# Mutating a minibinder against elongation factor Ts

The target is bacterial elongation factor Ts, possibly a single domain of it: MIKAELVKELRERTGSGIMDCKKALQETKGDLEKAIIYLRERGLAAAAKKAGRATKDGYIDAYIHAGGKLGVLIEVNCETDFVAKTDDYRHLCRELAMQVAAANPLYVERTDVPQERIDTEKSVLETQAKNEGKPDKVVEKIVTGRMEKFYQEICLMEQPYIREPDRIVKDLDQ

The starting binder is: GFEEIDIAYLDLEYDEDGNARKADLYILDKNGDVAEQFVIEGENEEEIIEKAKKRFKEWTESQ

All structures and all shifts in binding described here come from computation, and none has been checked by experiment.

1. The starting binder, our first template, receives Glu3Arg and Ala52Arg. Glu3, in its first strand, makes a backbone hydrogen bond with target Asn77 and lies against Cys78 and Glu79; Ala52, in its helix, grazes target Leu73. Predicted binding is sharply reduced. No reliable pose emerges, so neither arginine can be singled out.

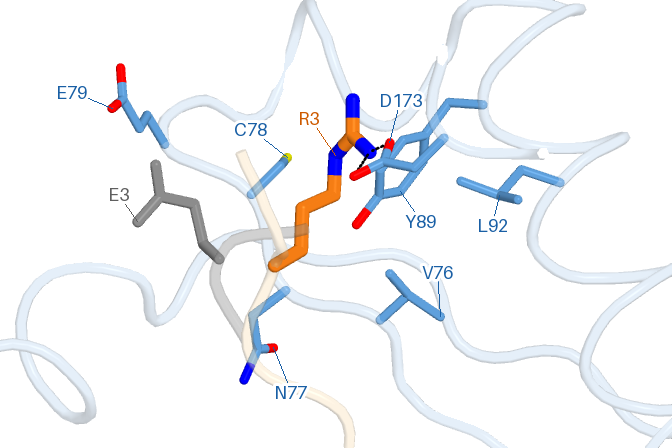
Glu3Arg near target Asn77, Cys78 and Glu79, with the old side chain gray, the new one orange and target residues blue. These views use one predicted model apiece and draw its polar contacts as dashes; the description keeps to bonds found in a majority of the models.

2. Tyr9Leu and Asp11Gly alter the same strand, where Tyr9 covers target Leu70, Val72 and Val100 and Asp11 forms a salt bridge with target Lys22. Predicted binding is essentially unchanged, and the template stays. Both new residues make only glancing contact, suggesting that the ring and the salt bridge are dispensable here.

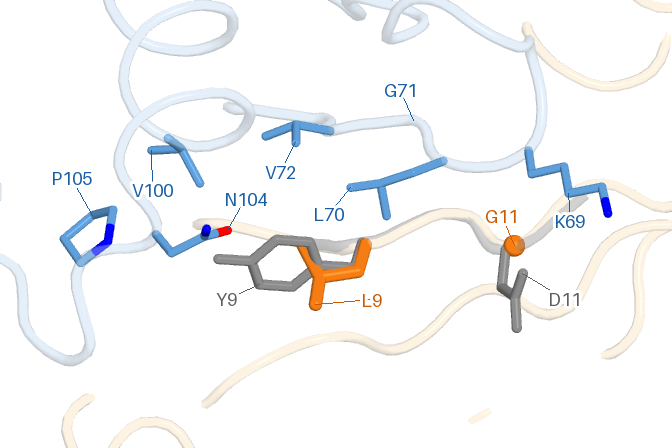
Tyr9Leu and Asp11Gly beside target Lys69, Leu70, Val72 and Val100.

3. Glu3Arg returns with Ala8Leu and Tyr26Gln. Glu3 and Ala8 pair through their backbones with target Asn77 and Leu73, while Tyr26 rests on target Val7 and Ile18. The variant ranks far lower. Again there is no dependable pose, which casts suspicion on the shared Arg3 without isolating it.

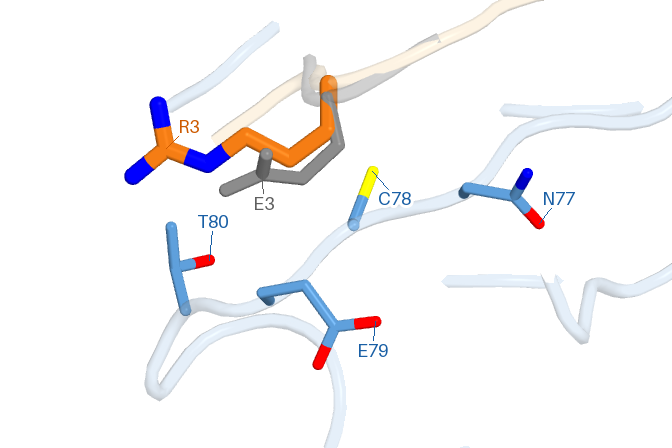
Glu3Arg, with the variant overlaid on the earlier pose, near target Asn77, Cys78 and Glu79.

4. Next come Tyr9Phe, Leu10Ile and Tyr14Met. Tyr9 lies on the target's Leu70, Val72 and Val100, Leu10 on its Gly71 and Leu73, and Tyr14 hydrogen-bonds to its Gly68 backbone. The ranking hardly moves, and nothing is kept. Phe9 retains both valines, Ile10 reproduces the leucine's contacts, and Met14 still meets Gly68 without the hydrogen bond, so preserved packing probably suffices.

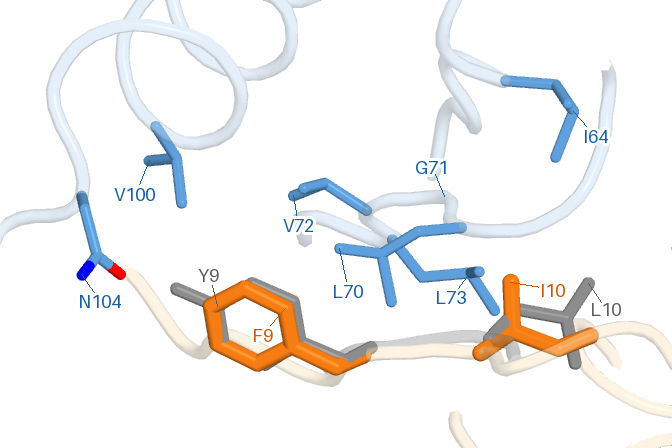
Tyr9Phe and Leu10Ile near target Gly71, Val72, Leu73 and Val100.

5. This trial combines Asp33Asn, Glu45Met and Gln63Leu. Asp33 brushes target Arg11 and Lys49, the helix residue Glu45 just reaches target Ile64, and the terminal Gln63 leans on target Arg53. The modelled interaction gets stronger, and the variant becomes the template. Met45 now packs against Ile64, as does binder Leu12, while Asn33 and Leu63 touch little. A nonpolar side chain replacing a charge beside an isoleucine is a plausible cause, though the three mutations are not separated.

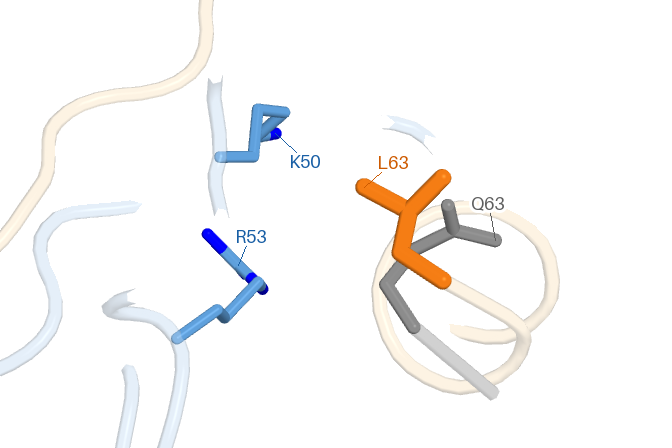
Gln63Leu near target Lys50 and Arg53.

6. Asp6Tyr is paired with Asn19Arg. Asp6 makes a backbone hydrogen bond with target Glu75, placing two negative charges close together; Asn19 is in a loop without lasting target contact. The pair is predicted to stabilize the complex, and both join the template. Tyr6 keeps the backbone bond, and Arg19 remains off the interface. Relief of charge repulsion is the likeliest explanation, although an indirect effect of Arg19 is possible.

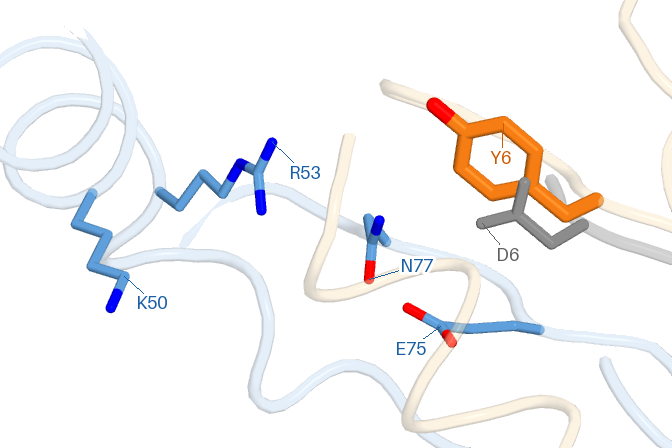
Asp6Tyr beside target Arg53, Glu75 and Asn77.

7. The mutations are Glu3Tyr, Leu12Phe and Thr60His. Glu3 pairs with target Asn77 near the like-charged Glu79, Leu12 contacts target Ile64 and Lys69, and Thr60 hydrogen-bonds to target Glu75. The variant ranks lower and is set aside. All three gain contacts, with Tyr3 reaching target Val76, Phe82 and Leu92. However, the backbone bond at position 3 disappears and binder Phe2 leaves target Val76 and Leu96, so Tyr3 may be competing with its neighbor.

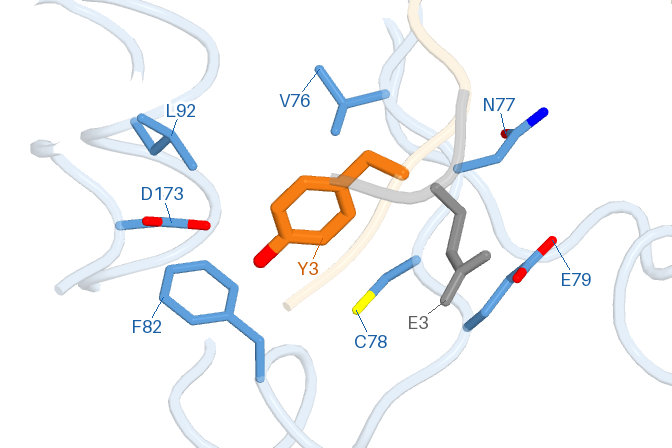
Glu3Tyr among target Val76, Asn77, Phe82 and Leu92.

8. Tyr6His, Leu12Tyr and Phe56Asn are tried together. Tyr6 pairs with target Glu75, Leu12 sits by target Ile64 and Lys69, and Phe56 reaches from the helix over target Ile60, Leu73, Ile74 and Glu75. Together they are expected to hurt badly. His6 and Tyr12 keep their backbone bonds, but Asn56, despite hydrogen-bonding to Glu75, packs only against Leu73. A small polar group probably cannot replace the ring on this largely hydrophobic surface.

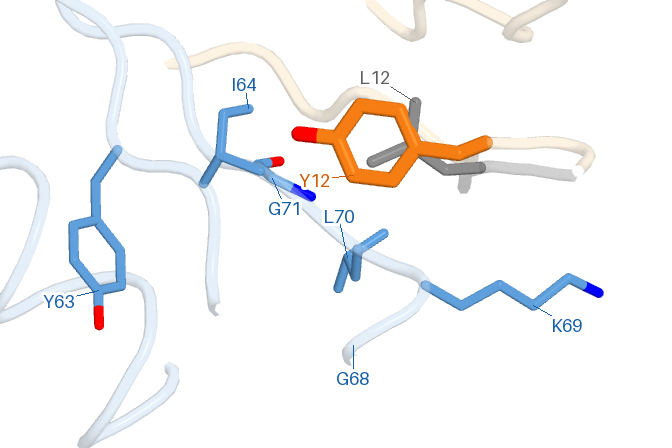
Leu12Tyr near target Ile64, Lys69 and Leu70.

9. Phe2His, Leu10Val and Ile49Glu change three nonpolar residues. Phe2 nestles among target Val76, Leu92, Leu96, Met157 and Asp173; Leu10 contacts target Gly71 and Leu73, and Ile49 target Ile64. The modelled interaction gets much weaker. Val10 keeps its contacts, but His2 finds no stable partner, Glu49 turns to target Ala62, and the pose shifts, unpairing binder Glu3 from target Asn77. Polar groups at two hydrophobic sites are the likely trouble.

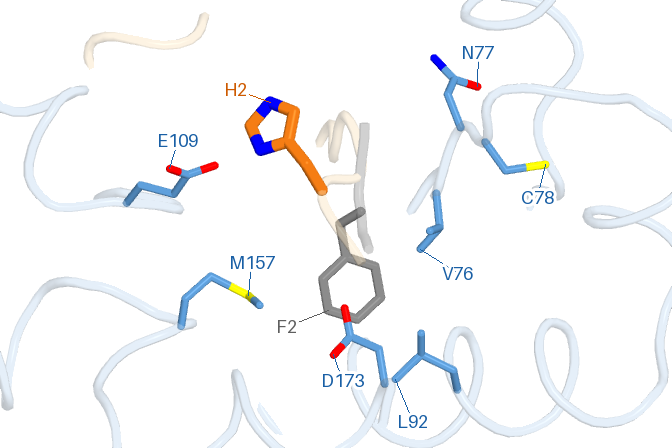
Phe2His near target Val76, Leu92, Met157 and Asp173.

10. Tyr6Gly accompanies two reversions, Met45Glu and Leu63Gln. Tyr6 is backbone-paired with target Glu75, Met45 rests on target Ile64, and Leu63 skims target Lys49 and Arg53. Predicted binding falls steeply. Glu45 nearly loses Ile64, and Gln63 has no steady partner. Gly6 keeps the backbone bond, but its flexibility may loosen the strand, so removing the charge at position 6 may not be enough by itself.

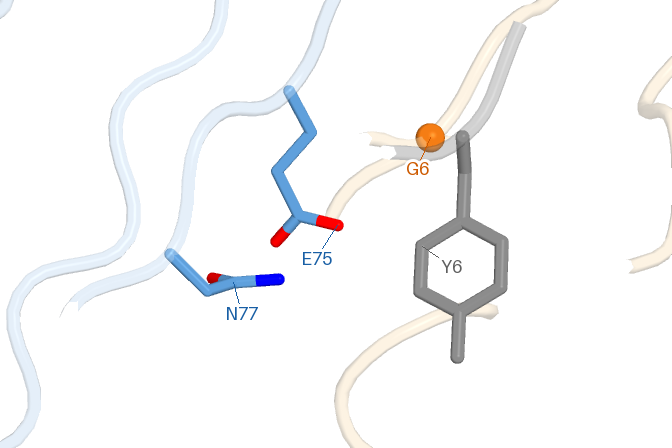
Tyr6Gly beside target Glu75 and Asn77.

11. In Asn31Tyr and Ile49Asn, a loop residue that grazes target Tyr107, Asp112 and Pro114 changes alongside a helix residue seated on target Ile64. The pair is predicted to destabilize the complex greatly. Tyr31 stays peripheral, whereas Asn49 abandons Ile64 and only brushes target Ala62. As in trial 9, this points toward a need for nonpolar bulk at position 49.

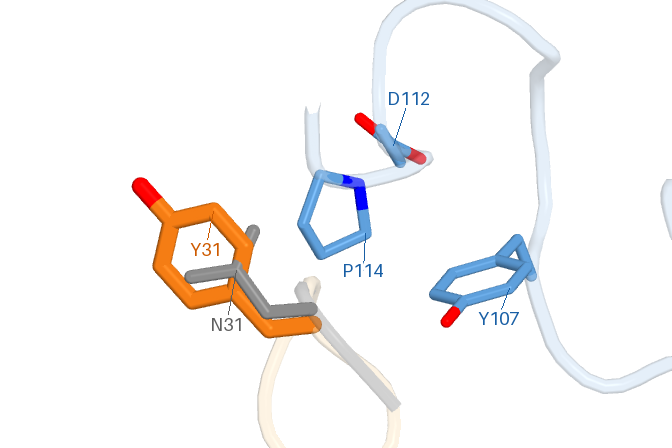
Asn31Tyr near target Tyr107, Asp112 and Pro114.

12. Tyr9Leu and Leu12Tyr reappear with Lys30Tyr. Tyr9 covers target Leu70, Val72 and Val100, Leu12 meets target Ile64 and Lys69, and Lys30 skirts target Tyr107 and Asp112. This variant ranks far below the template. Leu9 makes little contact, but was tolerated in trial 2; Tyr12 adds target Leu70, and Tyr30 remains marginal. The contacts do not explain the drop, though every variant with an aromatic residue at position 12 has ranked lower.

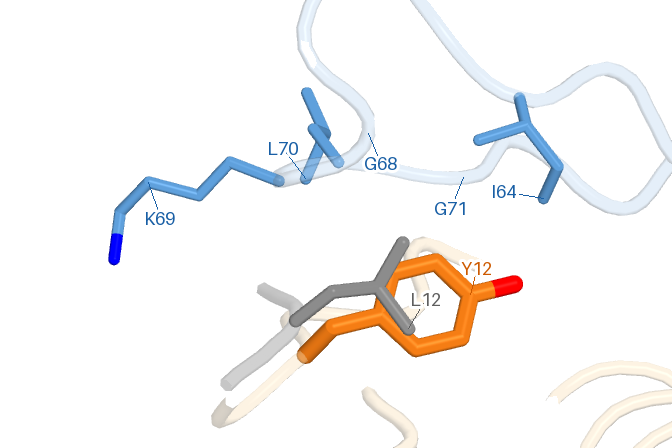
Leu12Tyr beside target Ile64, Gly68, Lys69 and Leu70.

13. Asp11Trp, Phe56Val and Leu63Asp come next. Asp11 and Leu63 only graze the target, while Phe56 spans its Ile60, Leu73, Ile74 and Glu75. The set is expected to hurt. Trp11 gains target Leu70 and Asp63 holds no contact, while Val56 keeps only Ile60. Valine is nonpolar but probably too short to cover this patch.

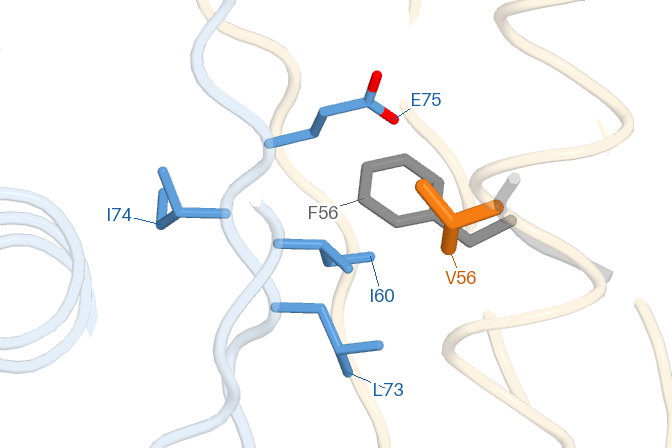
Phe56Val facing target Ile60, Leu73, Ile74 and Glu75.

14. Phe2Leu and Tyr6Phe affect the residue lodged among target Val76, Leu92, Leu96 and Met157, and the one paired with target Glu75. Predicted binding stays level, so the template stands. Leu2 keeps Val76 and Leu92 and adds target Tyr89; Phe6 keeps the backbone bond and lies against Glu75. Neither the ring at position 2 nor the hydroxyl at position 6 seems essential.

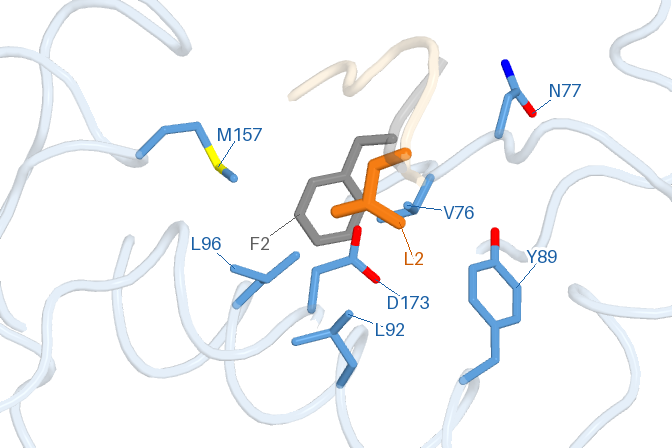
Phe2Leu among target Val76, Tyr89, Leu92 and Leu96.

15. Ile5Ser is combined with Glu61Pro. Ile5 sits among target Ile74, Val76, Val108 and Met157, while Glu61, late in the helix, scarcely reaches target Lys56. Predicted binding is greatly reduced. Ser5 makes only faint contacts, Pro61 meets target Arg53, the pose moves, and binder Thr60 lets go of target Glu75. An emptied hydrophobic site and a proline-distorted helix could both contribute.

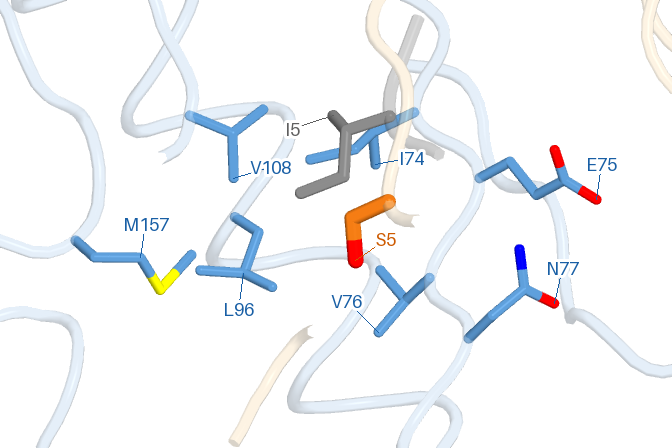
Ile5Ser near target Ile74, Val76, Val108 and Met157.

16. Phe2Leu is tried again with Glu61Val, changing the ring against target Val76, Leu92, Leu96 and Met157 and the marginal contact with target Lys56. The variant ranks about equally and is not adopted. Leu2 again holds Val76 and Leu92, and Val61 remains peripheral. The glutamate thus seems dispensable, so trial 15 more likely reflects the serine or the proline itself.

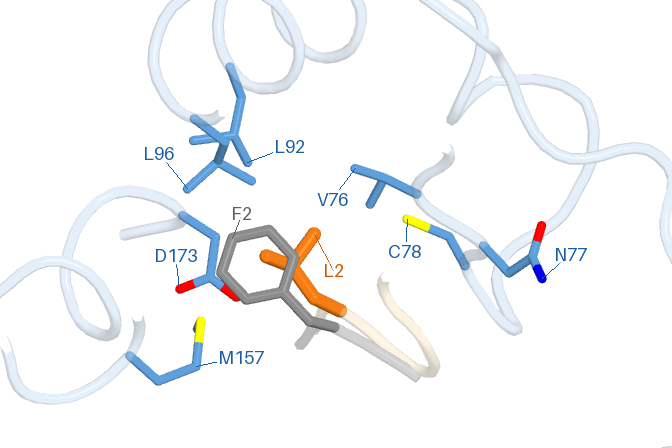
Phe2Leu near target Val76, Leu92, Leu96 and Met157.

17. Glu3Arg, Ile5Val and Tyr9Glu all fall in the first strand. Glu3 pairs with target Asn77, Ile5 contacts target Ile74, Val76, Val108 and Met157, and Tyr9 covers target Leu70, Val72 and Val100. The modelled interaction weakens. Arg3 forms a salt bridge with target Asp173 but gives up the backbone bond, Val5 loses Ile74 and Met157, and Glu9 keeps only Leu70. The new charge pair apparently cannot repay the lost pairing and packing.

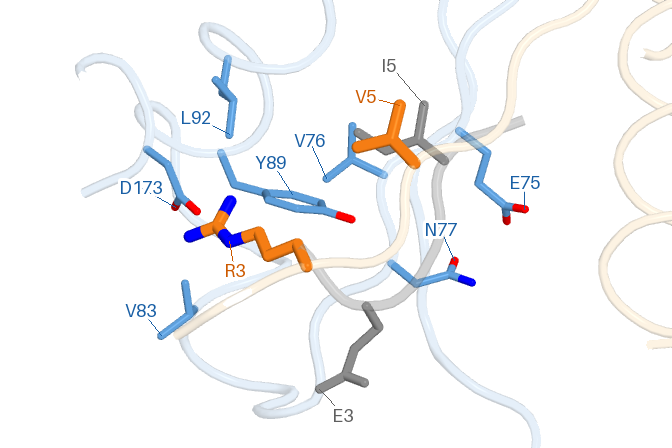
Ile5Val and Glu3Arg near target Val76, Asn77, Tyr89 and Asp173.

18. Here the mutations are Leu12Pro, Phe56Tyr and Lys57Gln. Leu12 is backbone-paired with target Lys69, Phe56 covers the patch around target Ile60 and Leu73, and Lys57 bonds to the target's Gly58 backbone and Glu75 carboxylate. A large destabilization of the complex is predicted. Tyr56 preserves the ring's contacts, but Pro12, lacking an amide hydrogen, loses the pairing, and Gln57 loses both polar links. Either loss could account for the result.

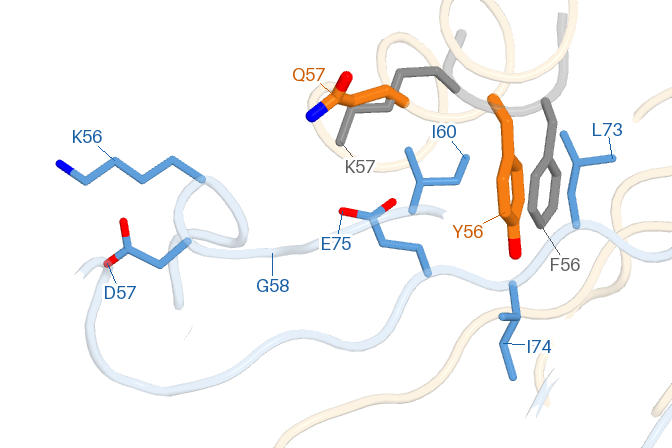
Phe56Tyr and Lys57Gln near target Gly58, Ile60, Leu73 and Glu75.

The best design overall is the template from trial 6, carrying Asp6Tyr, Asn19Arg, Asp33Asn, Glu45Met and Gln63Leu. It ranks far above the start, with a confidently predicted interface. Its sequence is: GFEEIYIAYLDLEYDEDGRARKADLYILDKNGNVAEQFVIEGENMEEIIEKAKKRFKEWTESL

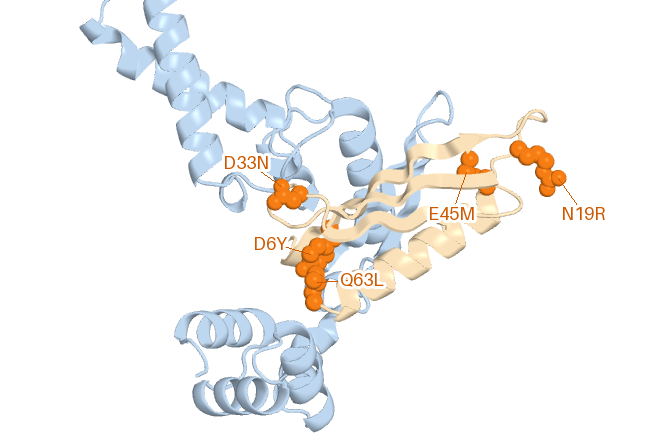
The final complex, with the target pale blue, the binder pale orange and side chains that differ from the start as orange spheres.

For this target, the predictions favor a binder strand whose backbone pairs along target residues 69 to 77, using binder positions 3, 4, 6, 8, 10 and 12. The side chains appear to need phenylalanine or leucine at position 2, against target Val76 and Leu92; isoleucine at 5, against target Ile74, Val76, Val108 and Met157; and an uncharged aromatic at 6, beside target Glu75. From the binder's helix, they favor nonpolar Met45 and Ile49 on target Ile64, a ring at 56 over target Ile60 and Leu73, and Lys57 and Thr60 bonding to target Glu75. Binder positions 9 to 11 look more forgiving.

Since every trial changes several residues, the cautions are inferences too. The predictions argue against polar residues at binder positions 2, 5, 45 and 49, small ones at 56, aspartate or glycine at 6, arginine or tyrosine at 3, aromatics at 12, and proline in the paired strand or the helix.